Mutating a minibinder against a Flavobacteriaceae antioxidant protein

The target was an alkyl hydroperoxide reductase subunit C/thiol specific antioxidant domain-containing protein from Flavobacteriaceae, possibly a single domain of it, and the binder was an 86-residue minibinder.

Target sequence: MKKALIILFIFFQIFHSCKNSETDITESFEFAVYDNKPIFVDEYLYDKENKNGIKIRSNQTEWYLIDWNGNGIYNEIGIDYYGVKSPFKRRPILSLLEQSNMLNHNEVTYSIENKTGFKELNKTVFVPQNGISYISDFIPIELSDGNTINSDIFKDYDKTVIYYWATWCAPCVEKLEQVELNRKKLELQKVNFVPIYYGCSYGDVIKLNEKKGLNFNPIEVSNRSAISYQLAGLPETYVFDSNGKLIAEHFDVE

Starting design: MSKIEKFREIRLKMAKLALENLDENNEEVKKQFDELFKELLEIFKDDEEKYNFVKSYEDTGMKPYNPFAVLIFLRQFDDRFYEGRR

Co-folded model of the target and the binder:
Amino acid sequence: MKKALIILFIFFQIFHSCKNSETDITESFEFAVYDNKPIFVDEYLYDKENKNGIKIRSNQTEWYLIDWNGNGIYNEIGIDYYGVKSPFKRRPILSLLEQSNMLNHNEVTYSIENKTGFKELNKTVFVPQNGISYISDFIPIELSDGNTINSDIFKDYDKTVIYYWATWCAPCVEKLEQVELNRKKLELQKVNFVPIYYGCSYGDVIKLNEKKGLNFNPIEVSNRSAISYQLAGLPETYVFDSNGKLIAEHFDVE
Amino acid sequence: MSKIEKFREIRLKMAKLALENLDENNEEVKKQFDELFKELLEIFKDDEEKYNFVKSYEDTGMKPYNPFAVLIFLRQFDDRFYEGRR
């Protein structure tokens, strides 16, 4: 009788310690390395022998973790990388874990458990607010001139359209002509259309603008930011709301 | 090797050049791109549609070669003709 009670108590303690997180499917993923950072650029560049990246499904979200230094630990601050799959992007943007292993995504705060996934933190648990990393759909855009487009461009608009284009891209130019014809309509709709060229010269942009009567500020994305945004083709479109949340990857003038 | 296999091999070489050489005005890298581009044209010399698509890179004013613009162009080619990978 006493032995059975002790055995049951020990078993109960073991079960309590094992119920902390929902079990998730974990599989490896491949990535490329550029400028000492992980990127998704071109499948031919992925290191097929590096198994340090894992995907975890948890709470209807697909998470990406990279053990950057290969020590078997996936939640080291200042070392490891994380990402969350957006419903719109094929691959997530990979970000350095900077401040803590606590992340806020869609108003839910999680802790990153080494390899075992993401534990949702109860609202009644005290979490210092300055120790939480907030996941953003928007990464600041470095321009080739060294200037940066930050999230402050979203504030006064219902939609901000980041539109990557080049002078040699006929569908890109057709969209710019459509937007030019509809500037007043878009202003009334509180749409901020931000064309950013890549892969062509400033001189060619100026010549095209003059020829077609286009009045867009000629700004060029840097190679580093084009890689970070994982540009895969042109045109490439990202539509953000006033809070910088990605809401679409296409834009038509209504 | 099939034409698609030759194309993707050259695309891989160009991708490695691009990621390893982001410096502007690197004439040796530009020469290597030029040679690889000539190989692409040779692959498709007997296929007018594909040859003209690859050739159009020069006709659209994309020179001098921007490393990532070349990769984007080659991905568009692969997607159009071979339903390529992303």

All structures were computed rather than measured, as was every judgment that a mutation strengthened, weakened or preserved binding.

In the starting design, the binder's first helix lay across target Tyr34, Tyr44 and Leu45, with binder Arg11 forming a salt bridge to target Asp42. Binder Thr60 in helix 3 and Met62 in the following loop rested on target Trp168. From helix 4, Phe68 and Ile72 met target Tyr198 and nearby residues, while binder Arg75 and Gln76 hydrogen-bonded to the target's backbone.

Trial 1. In the Phe68Tyr variant, the binder's predicted hold on the target was much stronger. The ring at this helix 4 position stayed against target Tyr198 and Ile227, and now also reached Leu231 and hydrogen-bonded to its backbone. The added hydroxyl probably anchored a ring that already fitted. Among other shifts, binder Asn66 gained a hydrogen bond to target Tyr198, while binder Arg8 and Leu12 left target Tyr44. This variant became the running best.

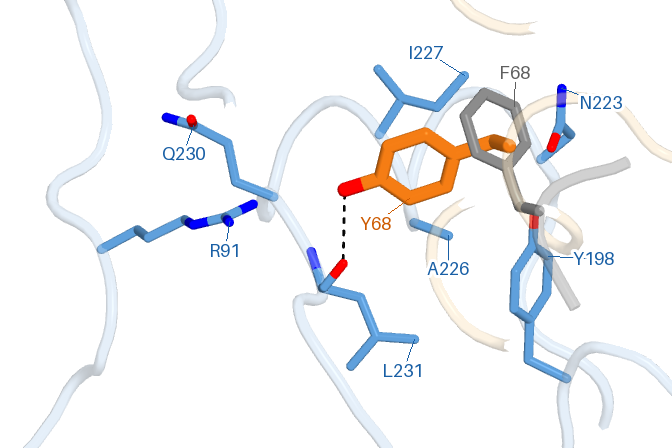
Phe68Tyr, with the old side chain in gray, the new one in orange, and target residues including Tyr198, Ile227 and Leu231 in blue. Throughout, dashed lines are the polar contacts of just the one model drawn; only those that persist from model to model count as bonds in the text.

Trial 2. The Arg75Lys variant showed essentially unchanged binding in the predictions. In the running best, this helix 4 arginine made a salt bridge with target Asp42 and a hydrogen bond to the backbone of target Ala232. Lysine merely touched Asp42 and lay near the like charges of target Arg90 and Arg91. A new contact between binder Phe73 and target Trp168 may have offset the losses. Arg75 stayed.

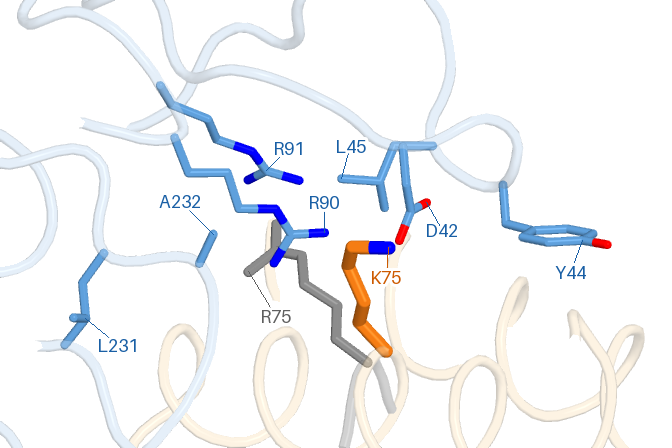
Arg75Lys beside target Asp42, Arg90, Arg91 and Ala232.

Trial 3. As a result of Tyr68Arg, much of the predicted affinity toward the target was lost. The binder could no longer be placed reliably, so its new contacts were unknown. A flexible, charged side chain was presumably a poor substitute for a ring nestled against target Tyr198, Ile227 and Leu231. Tyr68 was retained.

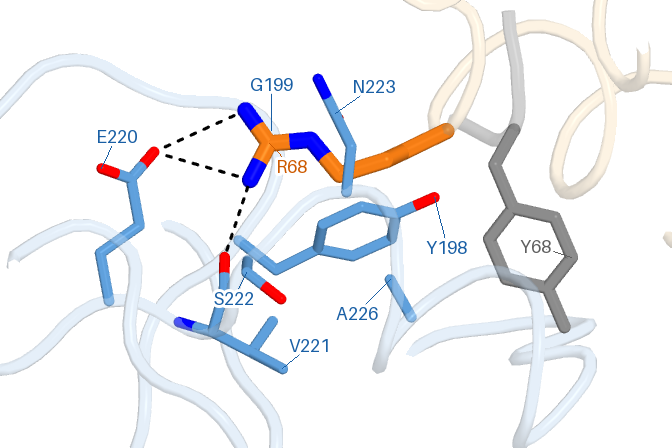
Tyr68Arg with target Tyr198, Glu220, Asn223 and Ala226.

Trial 4. In the Ala15Lys variant, the binder's modelled grip was about the same. Alanine in helix 1 had touched only target Leu45; lysine kept that contact, lay along target Tyr44 and hydrogen-bonded to it. The cost of ordering a long side chain can cancel such gains, and may have done so here. The mutation was not kept.

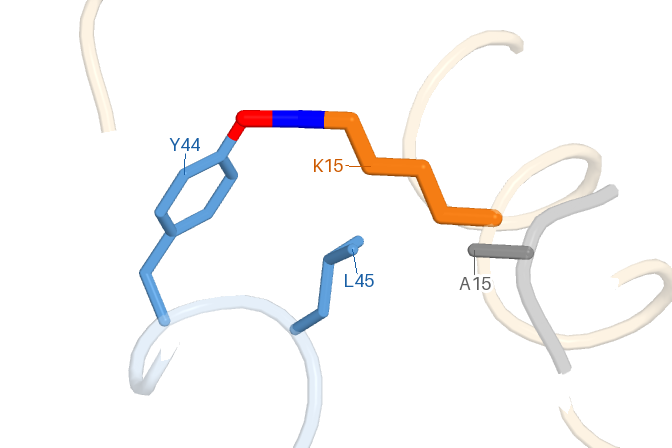
Ala15Lys next to target Tyr44 and Leu45.

Trial 5. The Phe53Tyr variant showed better predicted binding. Phenylalanine at this helix 3 position had no consistent contact with the target, whereas tyrosine grazed target Trp168, Cys169, Ala170 and Pro171. Binder Phe73 also met target Trp168 and binder Arg75 paired with target Glu43, although binder Thr60 and Gln76 left Trp168. The hydroxyl's extra reach may have helped, but such light contacts do not fully explain the gain. The running best now carried Phe68Tyr + Phe53Tyr.

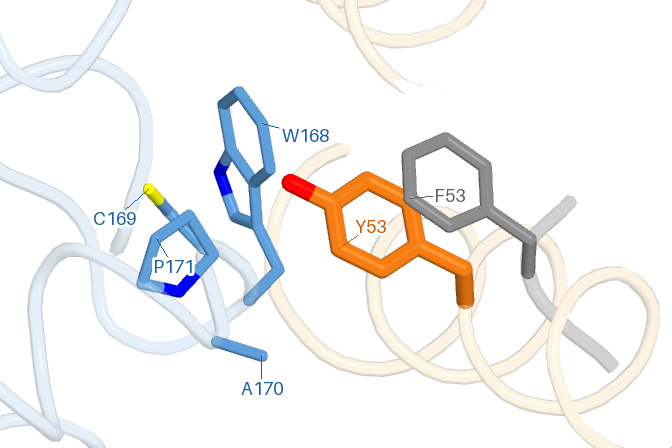
Phe53Tyr with target Trp168, Cys169, Ala170 and Pro171.

Trial 6. As a result of Leu22Pro + Thr60Gln + Gln76Ser, computed affinity was gained. In the loop after helix 1, proline kept leucine's contact with target Tyr34 but not with Asp35. In helix 3, threonine had touched only target Asp204; the longer glutamine also lay against target Trp168 and hydrogen-bonded to Thr167. In helix 4, the small serine preserved glutamine's hydrogen bond to the backbone of target Leu234 and settled against both Leu234 and Trp168. Binder Asp79 gained a salt bridge to target Arg90, while binder Arg75 lost its bridge to target Glu43. A closer fit around Trp168 is a plausible explanation, though no single mutation can be credited. All three entered the running best.

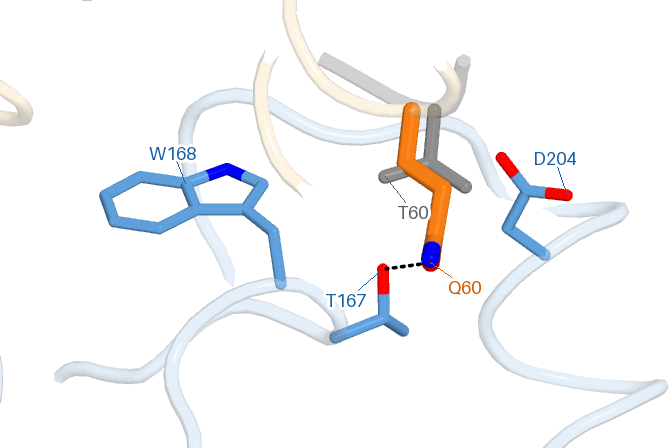
Thr60Gln among target Thr167, Trp168 and Asp204.

Trial 7. In the Arg11Tyr variant, the binder's hold was predicted to be much as before. This helix 1 arginine had rested on target Tyr44 and hydrogen-bonded to it. Tyrosine lay against target Tyr44 and Leu45 and bonded to Asp42 instead, apparently an even trade. Arg11 remained.

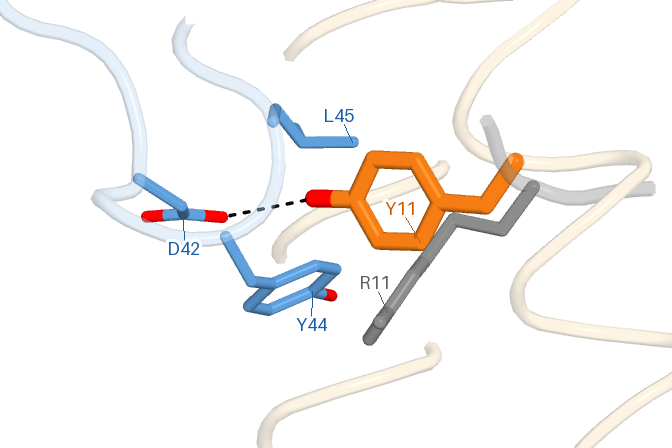
Arg11Tyr near target Asp42, Tyr44 and Leu45.

Trial 8. The Leu19Ile variant showed little change in modelled binding. Moving the branch point of this helix 1 side chain exchanged contacts with target Tyr34 and Leu45 for ones with Ala32 and Tyr46, and binder Lys16 gained a salt bridge to target Asp47. One hydrophobic arrangement seemed as good as the other, and Leu19 stayed.

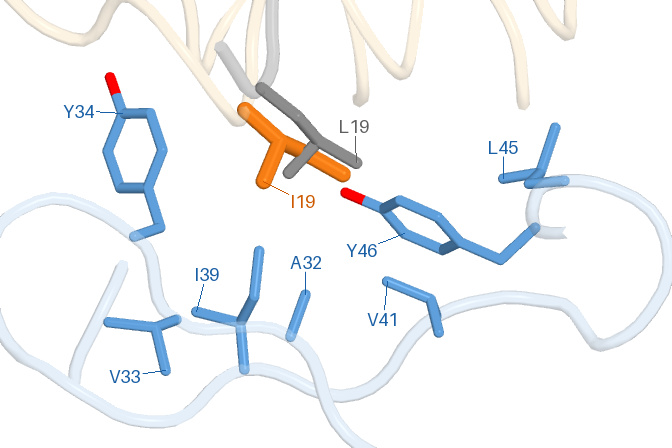
Leu19Ile with target Ala32, Tyr34, Leu45 and Tyr46.

Trial 9. With Ala15Met, predicted affinity was neither gained nor lost. Methionine reached beyond alanine's partner, target Leu45, to Val41 and Tyr46. As with lysine here, more contact brought no clear benefit, suggesting that this position did not limit the interface. Alanine was kept.

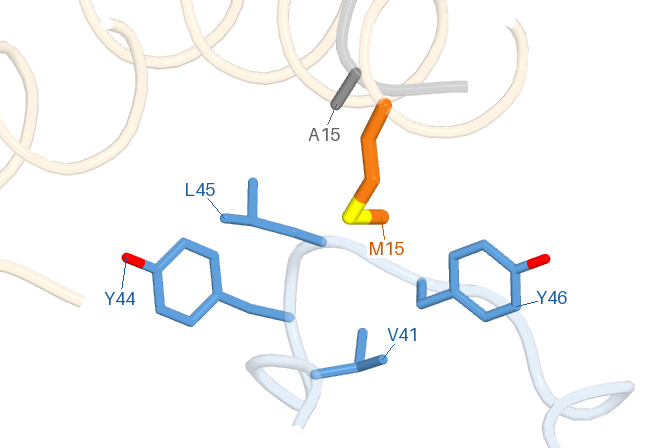
Ala15Met beside target Val41, Tyr44, Leu45 and Tyr46.

Trial 10. In the Ile72Glu variant, the binder's computed hold was far weaker. Isoleucine in helix 4 had fitted against target Tyr198, Leu231, Ala232, Gly233 and Leu234; with glutamate, no dependable bound arrangement emerged. Burying a carboxylate against this largely nonpolar patch would probably strip away its water without supplying an opposite charge. The running best kept Ile72.

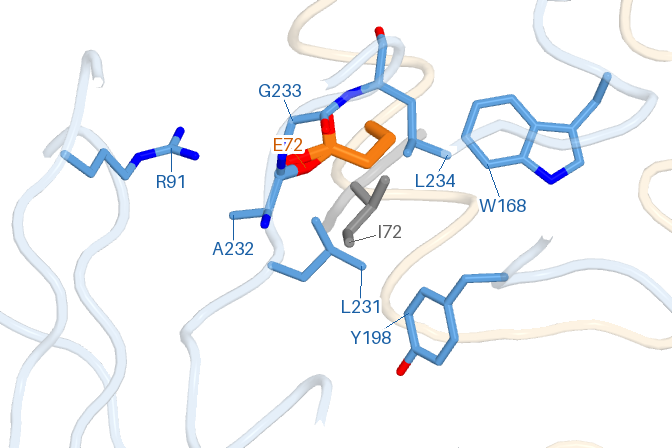
Ile72Glu with target Tyr198 and Leu231 through Leu234.

Trial 11. The Ile72Phe variant showed much poorer predicted binding. The ring still touched target Tyr198, Leu231 and Leu234, but not Ala232 or Gly233. Elsewhere, binder Tyr68 lost its hydrogen bond to target Leu231, and binder Tyr53 and Gln60 parted from target Cys169 and Asp204, respectively. The bulkier side chain probably pushed its neighbors out of position, so shape appeared to matter as well as hydrophobicity. Ile72 again stayed.

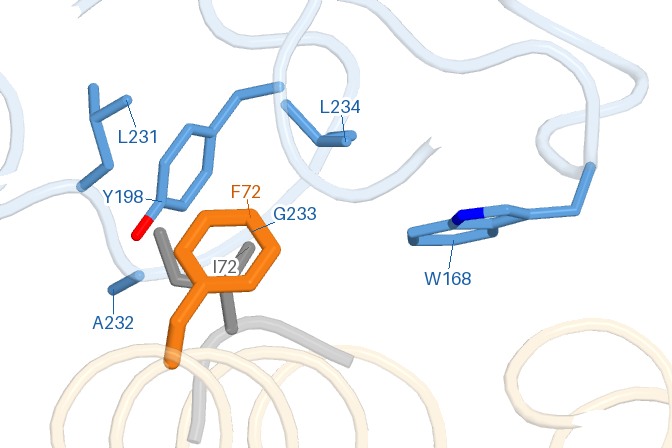
Ile72Phe among target Trp168, Tyr198, Leu231 and Leu234.

Trial 12. Tyr57Phe left the expected affinity about where it was. Either ring at this helix 3 position rested on target Trp168, suggesting that the hydroxyl contributed little. Binder Arg75 no longer sat close to the like charge of target Arg91, without evident benefit. The mutation was not carried forward.

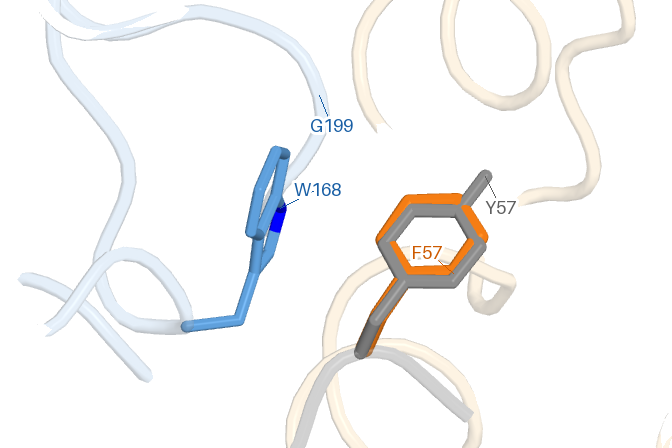
Tyr57Phe next to target Trp168 and Gly199.

Trial 13. In the Tyr57Met variant, the modelled hold on the target was essentially unchanged. Methionine took over the ring's contact with target Trp168, although binder Gln60 lost its own. Position 57 apparently did not need an aromatic ring to cover the tryptophan. Tyr57 remained in the running best.

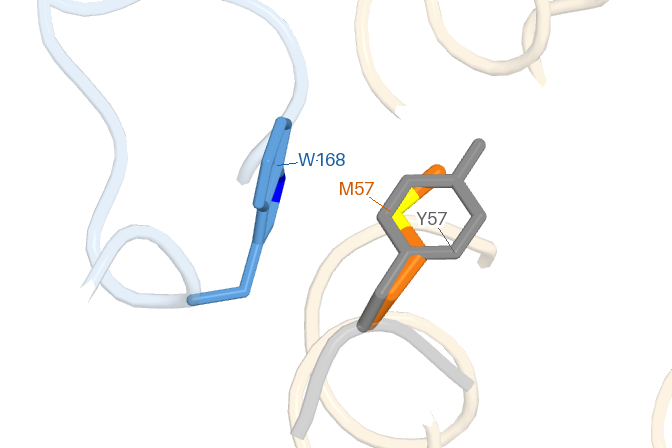
Tyr57Met beside target Trp168.

Trial 14. The Ser56Asp + Ile72Tyr + Phe73Ile variant showed far poorer computed binding. Ser56 in helix 3 and Phe73 in helix 4 had both touched target Trp168, while binder Ile72 had occupied the patch beside target Tyr198. The variant had no trustworthy placement from which to read contacts. Another large ring at position 72 is a reasonable suspect, given trial 11, but the three effects could not be separated. None was kept.

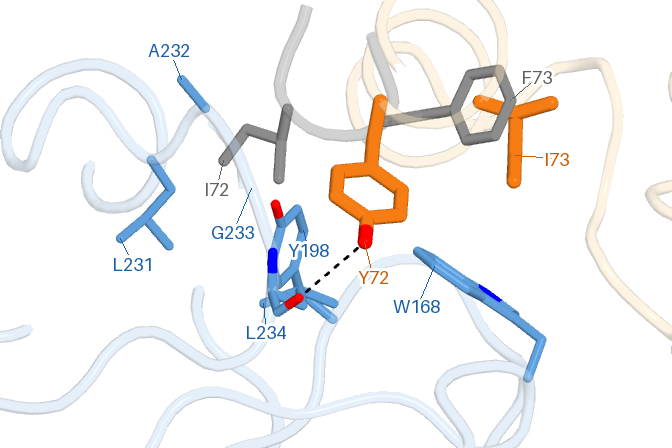
Ile72Tyr + Phe73Ile with target Trp168, Tyr198 and Leu231 through Leu234.

Trial 15. As a result of Arg11Lys, predicted affinity neither rose nor fell appreciably. Lysine preserved arginine's packing and hydrogen bond with target Tyr44 and added a salt bridge to Asp42, while binder Tyr68 picked up target Ala226. Salt bridges near a surface compete with water, which may explain why this one added so little. Arg11 was retained.

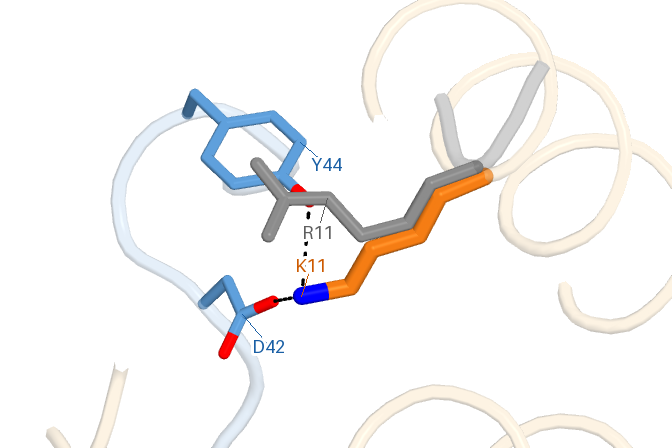
Arg11Lys near target Asp42 and Tyr44.

The best design overall came from trial 6 and carried Leu22Pro + Phe53Tyr + Thr60Gln + Phe68Tyr + Gln76Ser. It was predicted to bind far better than the starting design, and its interface was modelled with confidence.

Final design: MSKIEKFREIRLKMAKLALENPDENNEEVKKQFDELFKELLEIFKDDEEKYNYVKSYEDQGMKPYNPYAVLIFLRSFDDRFYEGRR

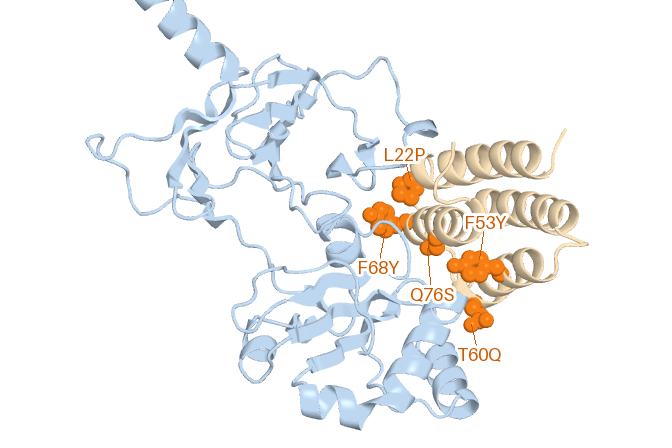
The whole final complex, with the target in pale blue, the binder in pale orange and the side chains that differ from the start as orange spheres.

Against this target, the predictions favored an interface anchored by binder positions 68 and 72 in helix 4. Position 68 did best with tyrosine, which combined packing against target Tyr198 and Ile227 with a hydrogen bond to the Leu231 backbone. Position 72 did best with the branched, nonpolar isoleucine, fitted against target Tyr198 and Leu231 through Leu234.

They also favored surrounding target Trp168, with tyrosine at binder position 53 and with binder Gln60 and Ser76, which were tested only as a set with Pro22. Binder position 57 accepted tyrosine, phenylalanine or methionine. Binder positions 11, 15, 19 and 75 tolerated the substitutions tried, but extra contacts there brought no clear predicted gain. The changes to avoid were those that put a charge in either anchor, as arginine at 68 and glutamate at 72 did, or a bulky aromatic ring at 72.